# Side-chain swaps in a minibinder against a family 19 glycoside hydrolase

The target is a protein from Sphingomonadales that contains a glycoside hydrolase family 19 catalytic domain. The chain shown may be just one domain of the full protein.

Target sequence: MTFDPTKFFATLRIKLGRLSQLQVNGFNAVLKACEGAPLSYAAYMLATAWHETGATMQPVRESPNASEAWRKKNLRYWPHYGRGYVQVTWPKNYAWLDAEAAASGLTQPGDILANLDLAMRPDIAALALRKGMEEGRYDAQGKKMSQRLPAQGAASITQYINARYLVNVQDRAAMVAGYAKIFENALLDGGWK

The site is largely helical. Its helices contribute Lys15, Leu16, Trp50, Ile157, Thr158, Ile161 and several residues from Ala174 to Asn185, while loops supply Gly54, Ala55, Ala155, Ser156 and Arg172.

Starting sequence of the 63-residue minibinder: GMPDSDEYYVLSVWYRKNGKRVRKVYTFPNADDPRMKVQVKEFLDALKEELGVEEYRIERKRK

Backbone model:
Amino acid sequence: MTFDPTKFFATLRIKLGRLSQLQVNGFNAVLKACEGAPLSYAAYMLATAWHETGATMQPVRESPNASEAWRKKNLRYWPHYGRGYVQVTWPKNYAWLDAEAAASGLTQPGDILANLDLAMRPDIAALALRKGMEEGRYDAQGKKMSQRLPAQGAASITQYINARYLVNVQDRAAMVAGYAKIFENALLDGGWK
Amino acid sequence: GMPDSDEYYVLSVWYRKNGKRVRKVYTFPNADDPRMKVQVKEFLDALKEELGVEEYRIERKRK
């Protein structure tokens, strides 16, 4: 059985309204990175990307409307501020992402360290979202996705609420869980296992 | 974080746990976004399925 993106997007349009081509492109980038992931993992990664991008589904730079001069002055971790779908931040996470992208064949070793904005390239941003969340890289308690979400089938709303820790926060946990249920239903309609 | 409007939803639910009535309260920001009410209802439907909600209240409040 294969995933049917037409059914997936039909459900999303009912729940969320019209989607721009850029939003569709972002959904497709995340869906590609989520191939083989359990249903609840894919649902929560989509919800995280939706929330973190302000619903644009495009990878974003932290404080996207600010100048680089403002970011340098105001962000203590500059130039390693948040980028992508999951807001990769800090030198150690960028070093990790550089190695992970190279091992995945997306880049050469050192490419991201030489140009941190590559973390906003959709395939790299989606890789950082999936691999970082799965292995617990950003989790507030060091837990992996497998410790917060079920290995198969739908997650409970309480599990989605607690999954917010995977991105090192608890704010907006109910809201993101609600999006996760919307995306879970759309994935099921498309035939995601 | 992201900019919030002055208005938000408060969802209160009542259900039974071990024979005792329990109340839980959740908040959702940006009530002026029409998609937020969809989210509150989807969240409520999931709670009804998980907890067996007997009663609920959705209130729109201003900060």
């Amino acid at each position: 059985m294969t995933f049917d993106p037409t059914k997936f997007f039909a459900t999303l349009r009912i729940k969320l309204g019209r989607l721009s081509q850029l939003q569709v492109n972002g959904f497709n980038a995340v869906l590609k990175a989520c191939e083989g992931a359990p249903l609840s993992y894919a649902a929560y990664m989509l919800a995280t990307a939706w929330h973190e991008t302000g619903a644009t589904m495009q990878p974003v730079r932290e404080s996207p409307n600010a100048s680089e001069a403002w970011r340098k002055k105001n962000l203590r971790y500059w130039p390693h501020y948040g980028r992508g779908y999951v807001q990769v931040t800090w030198p150690k996470n960028y070093a990790w992402l550089d190695a992970e992208a190279a091992a995945s064949g997306l880049t050469q070793p050192g490419d991201i360290l030489a140009n941190l904005d590559l973390a906003m390239r959709p395939d790299i941003a989606a890789l950082a979202l999936r691999k970082g969340m799965e292995e617990g890289r950003y989790d507030a308690q060091g837990k992996k996705m497998s410790q917060r979400l079920p290995a198969q089938g739908a997650a409970s709303i309480t599990q989605y609420i607690n999954a917010r820790y995977l991105v090192n926060v608890q704010d907006r946990a109910a809201m993101v869980a609600g999006y996760a249920k919307i995306f879970e239903n759309a994935l099921l309609d498309g035939g995601w296992k | 974080g992201m900019p919030d409007s002055d208005e938000y939803y408060v969802l209160s639910v009542w259900y039974r746990k071990n024979g005792k009535r329990v109340r839980k309260v959740y908040t959702f920001p940006n009530a002026d976004d029409p998609r937020m009410k969809v989210q509150v209802k989807e969240f409520l439907d999931a709670l009804k399925e998980e907890l067996g909600v007997e009663e609920y209240r959705i209130e729109r409040k201003r900060k």

Each candidate makes one swap in the parent sequence, meaning the best design up to that point, and is compared with it. All structures and binding outcomes here are computed predictions, not measurements.

## Candidate 1: E50R

Modeling suggests that the binder loses affinity for the target upon E50R. The swap turns a negative charge in the binder's helix into a positive one. Neither version can be placed reliably on the target, so contacts cannot explain the loss. The starting design remains the parent sequence.

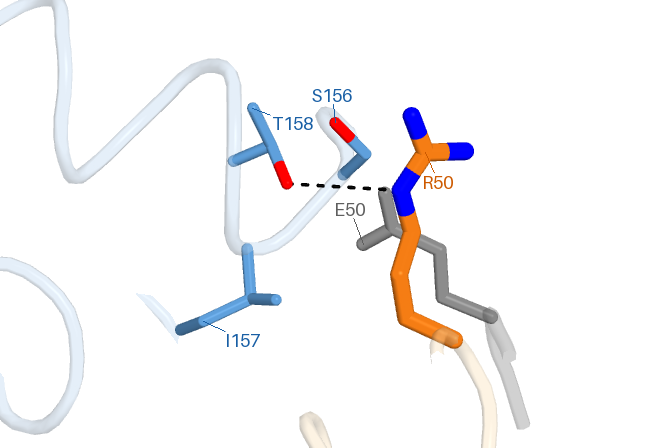
E50R beside target Ser156, Ile157 and Thr158, with the old side chain in gray, the new one in orange and target residues in blue. The close-ups each come from a single predicted structure, whose polar contacts are dashed; the text counts only contacts that most of the models share.

## Candidate 2: M2S

With M2S, binding is expected to stay level with the parent sequence. A flexible, nonpolar methionine in the binder's N-terminal loop gives way to a small, polar serine. The binding geometry is uncertain with either residue, and the swap is not kept.

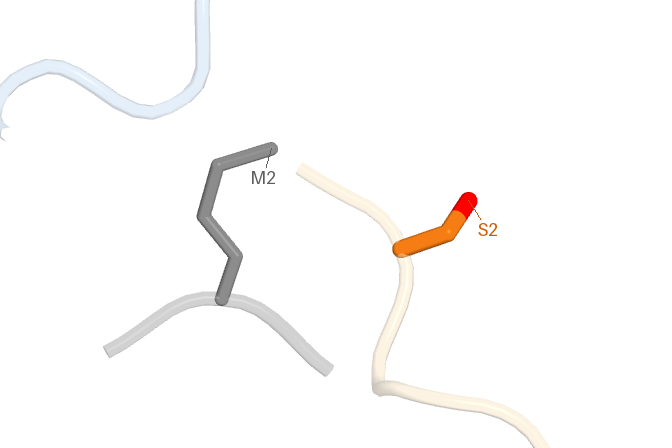
M2S, with the old binder laid onto the new pose and no target residue near enough to draw.

## Candidate 3: R35E

R35E seems to hurt predicted binding. This charge reversal in the binder's helix replaces a long, basic arginine with a shorter acid. With no dependable arrangement of either complex, the cause stays open. Arg35 is retained.

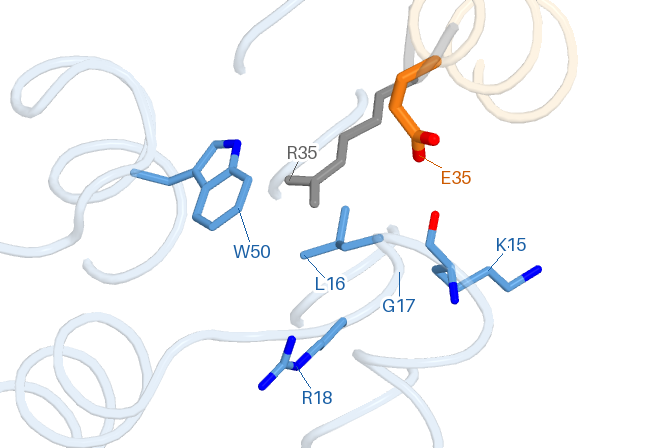
R35E with target Lys15, Leu16, Gly17, Arg18 and Trp50.

## Candidate 4: Y26V

In terms of predicted binding, Y26V is a step backward from the parent sequence. Valine generally suits a strand, but here, in the binder's second strand, it removes a broad aromatic ring and its hydroxyl. Neither complex is defined well enough to show what that costs at the interface. Tyr26 stays.

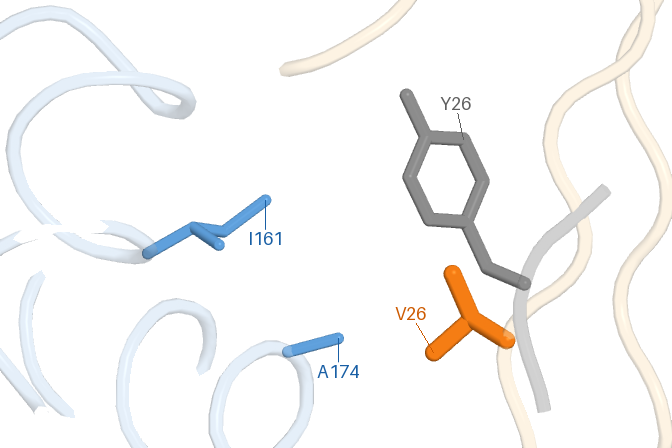
Y26V beside target Ile161 and Ala174.

## Candidate 5: F43V

Modeling suggests that the binder gains a great deal of affinity upon F43V. The design with Phe43 has no clear placement on the target, whereas the new one settles with Val43, in its helix, against target Ile157.

A plausible reading is that the phenyl ring is too bulky for the surfaces to meet, while valine keeps the nonpolar character in less space. This candidate becomes the parent sequence.

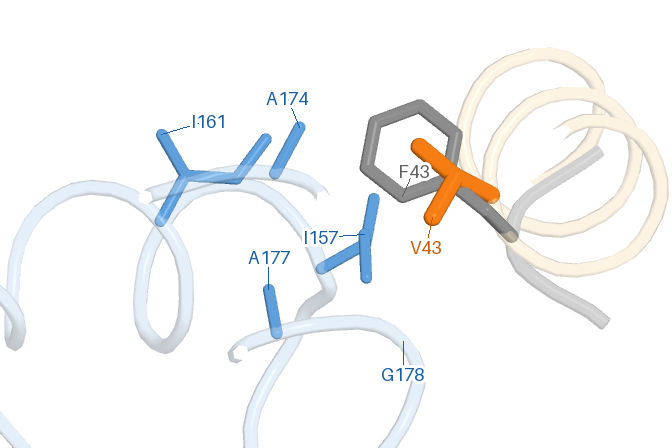
F43V among target Ile157, Ile161, Ala174, Ala177 and Gly178.

## Candidate 6: E50K

With E50K, binding is expected to fall far below that of the parent sequence. Glu50, in the binder's helix, lies against target Ser156 and Thr158 and hydrogen bonds to them, as well as to the backbone of Ile157 and Thr158. With lysine, the binder no longer has a reliable placement.

These target residues lie where a loop enters a helix, a spot where exposed backbone NH groups typically welcome a carboxylate. A positive side chain cannot accept such bonds, which may also account for E50R. Glu50 is retained.

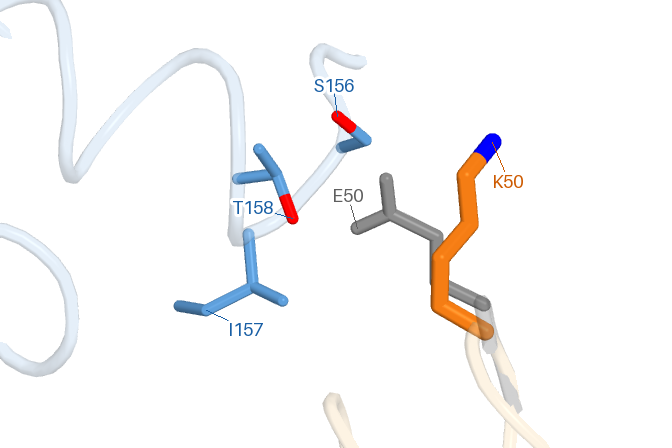
E50K with target Ser156, Ile157 and Thr158.

## Candidate 7: D4E

D4E seems neutral for predicted binding. Asp4, in the binder's N-terminal loop, forms a salt bridge with target Arg172, and glutamate does the same. The loop and the arginine are probably flexible enough to absorb the extra methylene. The parent sequence keeps Asp4.

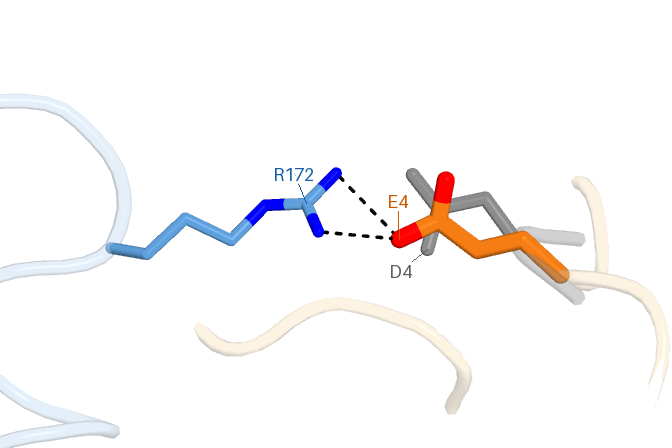
D4E beside target Arg172.

## Candidate 8: Q39W

For modeled binding, Q39W is a step back from the parent sequence. Gln39, in the binder's helix, hydrogen bonds to the backbone of target Met175 and rests against Tyr179. Tryptophan gives up that bond and spreads across target Leu16, Tyr179 and Ile182.

The wider contact does not pay, perhaps because the rigid indole keeps the helix from seating closely. The swap is dropped.

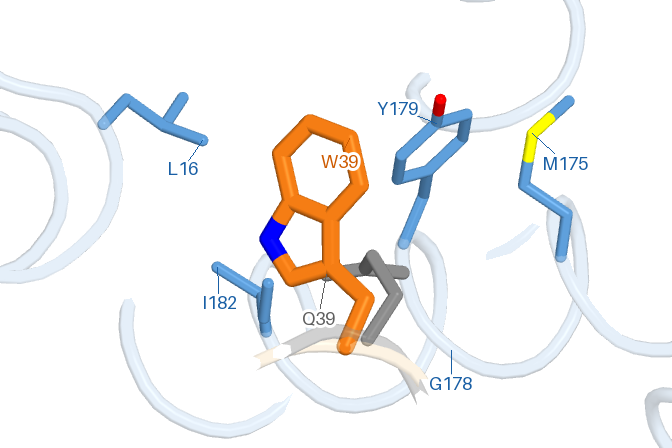
Q39W among target Leu16, Met175, Gly178, Tyr179 and Ile182.

## Candidate 9: L47A

Modeling points to a large loss of affinity upon L47A. Leu47, in the binder's helix, presses against target Ile157, which alanine hardly reaches. Binder Glu50 also loses its hydrogen bonds to target Ser156 and Thr158.

New polar links, a salt bridge from Glu50 to target Lys181 and a hydrogen bond from binder Lys24 to target Thr158, do not compensate. The likely cost is the lost nonpolar cover over Ile157. Leu47 stays.

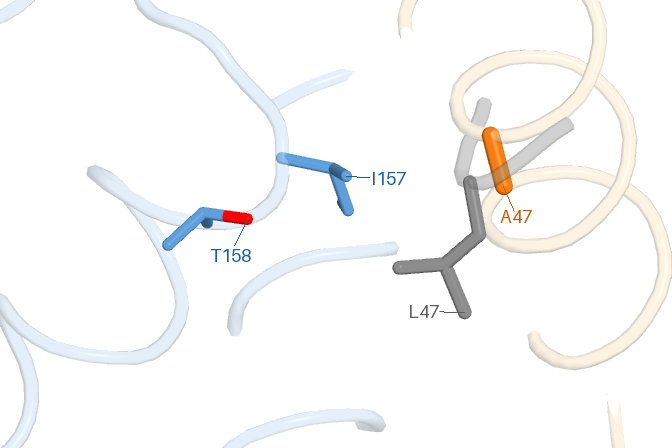
L47A beside target Ile157 and Thr158.

## Candidate 10: G1L

With G1L, binding is expected to match the parent sequence. Gly1 has no lasting contact with the target, while leucine reaches Gly54 in a target loop. Such a touch from a presumably mobile chain end may be worth little, and the swap is not carried forward.

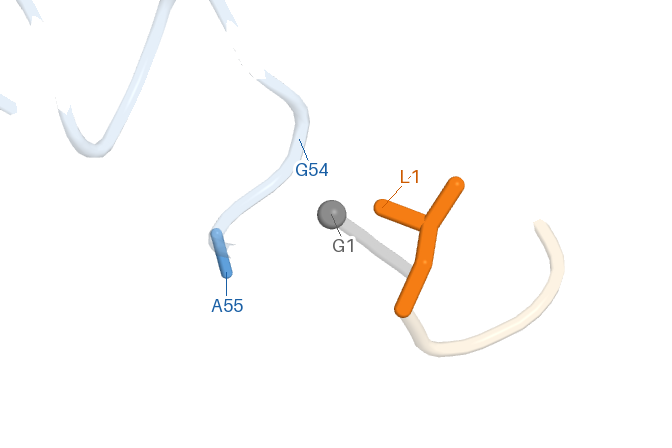
G1L near target Gly54 and Ala55.

## Candidate 11: L47Y

L47Y appears to leave predicted binding about the same. Tyrosine preserves leucine's contact with target Ile157 and extends to Thr158. Binder Gln39 shifts its hydrogen bond from the backbone of target Met175 to that of Tyr179. Binder Glu50 trades bonds to target Ser156 and the Thr158 backbone for a salt bridge with Lys181.

Together with L47A, this suggests that position 47 needs enough bulk to cover Ile157, with some freedom of shape. Leu47 is kept.

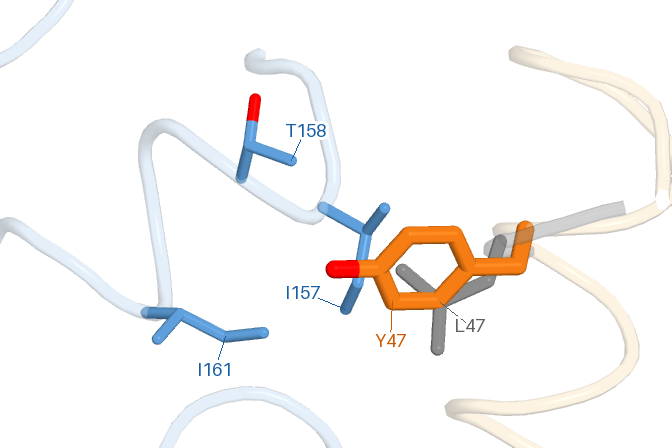
L47Y with target Ile157, Thr158 and Ile161.

## Candidate 12: Q39V

In terms of predicted binding, Q39V is a large improvement over the parent sequence. Valine forfeits glutamine's hydrogen bond to the target backbone, keeps the contact with Tyr179 and nestles against Met175 and Gly178. Binder Arg35 now meets target Leu16, and binder Val38 meets target Lys15. The gain comes even though binder Glu50 loses its hydrogen bonds to target Ser156 and Thr158.

A glycine leaves a shallow hollow on a helix surface, and compact valine probably fits the one at Gly178 better than polar glutamine or bulky tryptophan. This candidate, carrying F43V and Q39V, becomes the parent sequence.

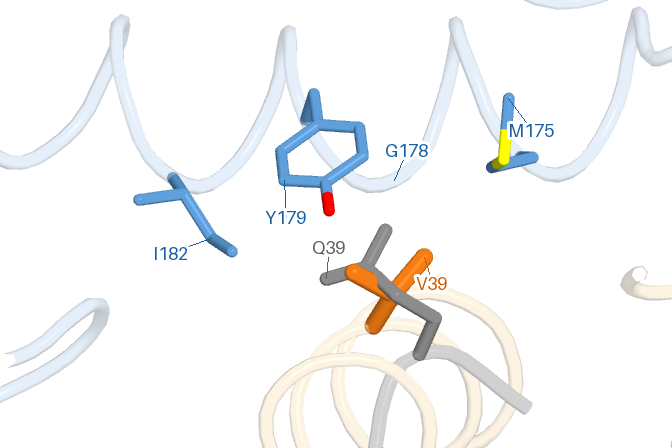
Q39V among target Met175, Gly178, Tyr179 and Ile182.

## Candidate 13: V38T

Modeling suggests that the binder retains its affinity upon V38T. Both residues lean on target Lys15 from the binder's helix. Threonine has nearly the shape of valine, and its hydroxyl is apparently tolerated beside the lysine. Val38 remains.

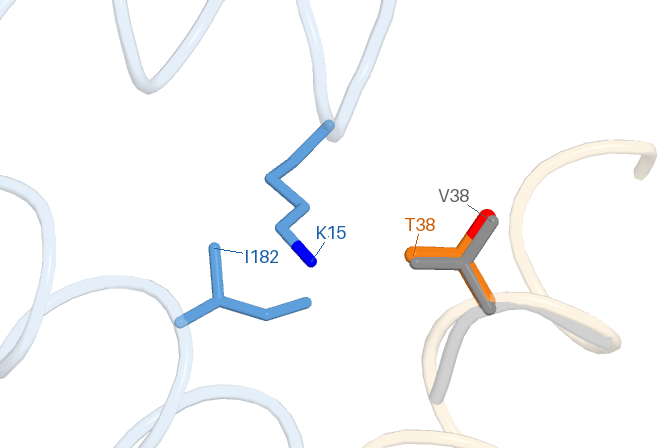
V38T beside target Lys15 and Ile182.

## Candidate 14: F28K

With F28K, binding is expected to drop sharply relative to the parent sequence. Phe28, in the binder's second strand, lies on target Ala174 and Met175, and lysine reaches the same residues. Binder Glu50 regains hydrogen bonds to target Thr158 but slips off Ser156.

Since position 28 keeps its partners, the likely cause is chemical: a flexible, charged chain replaces a flat hydrophobic ring on a nonpolar patch. Phe28 is retained.

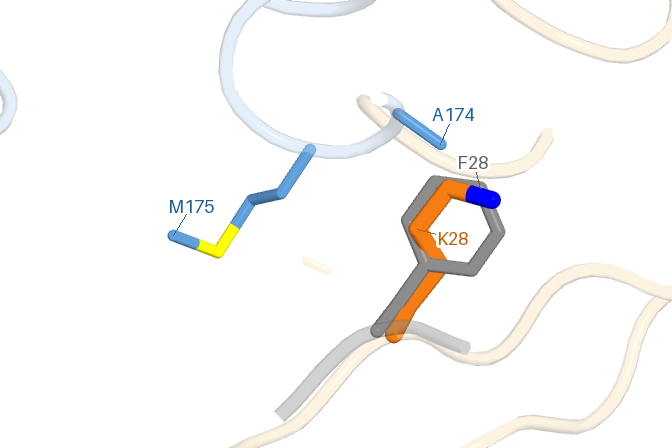
F28K with target Ala174 and Met175.

## Candidate 15: M36I

M36I looks neutral for modeled binding. Either side chain touches target Met175 from the binder's helix, although with isoleucine binder Val38 parts from target Lys15. The two hydrophobic residues seem to serve about equally well, and the parent sequence is unchanged.

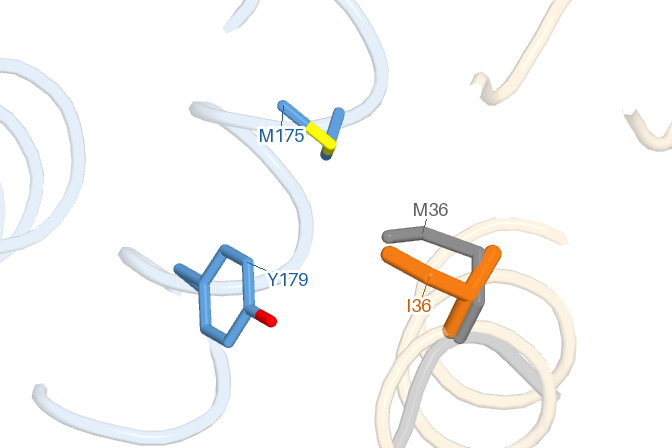
M36I near target Met175 and Tyr179.

## Candidate 16: E42W

For predicted binding, E42W is neither a gain nor a loss. Glu42, in the binder's helix, forms a salt bridge with target Lys15 and touches Ile182. Tryptophan loses the bridge and lies across Tyr179 and Ile182.

Binder Glu50 recovers hydrogen bonds to target Ser156 and Thr158, while binder Arg35, Val38 and Val39 lose touch with target Leu16, Lys15 and Gly178, respectively. These changes may simply cancel. Glu42 stays.

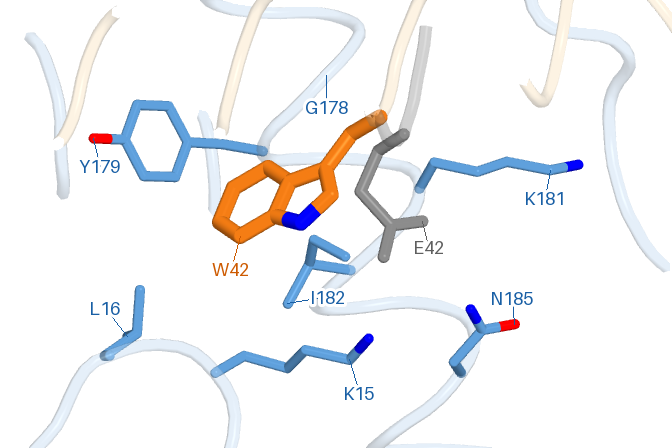
E42W among target residues including Lys15, Leu16, Tyr179 and Ile182.

## Candidate 17: F28Y

Modeling suggests that the binder loses affinity upon F28Y. Tyrosine sits on target Ala174 and Met175 as phenylalanine does, so the contacts alone do not explain the difference. Its hydroxyl may be costly to shield from water, a milder form of the penalty inferred for lysine. The swap is not kept.

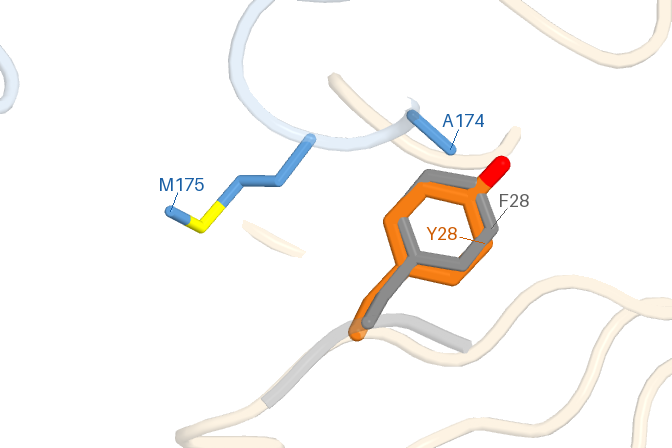
F28Y beside target Ala174 and Met175.

## What this target wants from a binder

The best design of the series is candidate 12. It differs from the start by F43V and Q39V, has a confidently modeled interface and is predicted to bind far better.

Final sequence: GMPDSDEYYVLSVWYRKNGKRVRKVYTFPNADDPRMKVVVKEVLDALKEELGVEEYRIERKRK

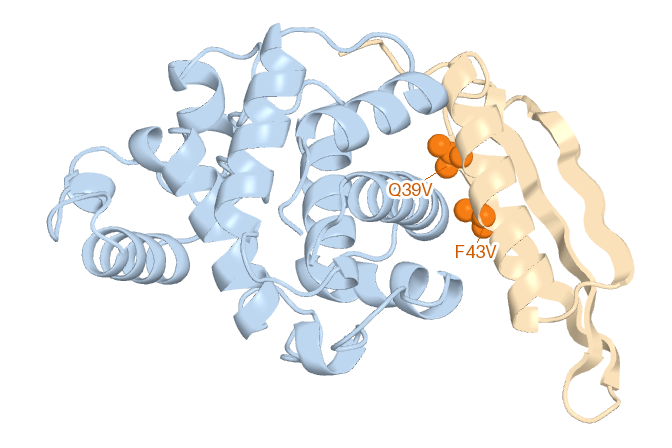
The final complex, with the target in pale blue, the binder in pale orange and the side chains changed by F43V and Q39V as orange spheres.

The predictions favor a binder helix with compact, nonpolar side chains where it meets the target most closely. Binder Val39 lies over target Met175, Gly178 and Tyr179, while binder Val43, Ala46 and Leu47 gather around target Ile157. Valine is the best residue tried at 39 and 43, whereas position 47 appears to need the reach of leucine or tyrosine.

The binder's second strand extends this surface, with Tyr26 on target Ile161 and Ala174, Phe28 on Ala174 and Met175, and Pro29 on Arg172 and Met175. A wholly nonpolar ring is favored at 28. Tyrosine outranks valine at 26, though that comparison comes from a poorly defined complex.

Among the binder's polar residues, the predictions favor glutamate at 50, which keeps a hydrogen bond to the backbone of target Ile157. Either acid at position 4 pairs with target Arg172, and the salt bridge from Glu42 to target Lys15 can be exchanged for aromatic contact. Binder positions 1, 2, 36 and 38 tolerate the swaps tried.

The predictions argue against large aromatics at binder positions 39 and 43, a very short side chain at 47, charge or added polarity at 28, and charge reversal at 50 or, with less structural support, at 35.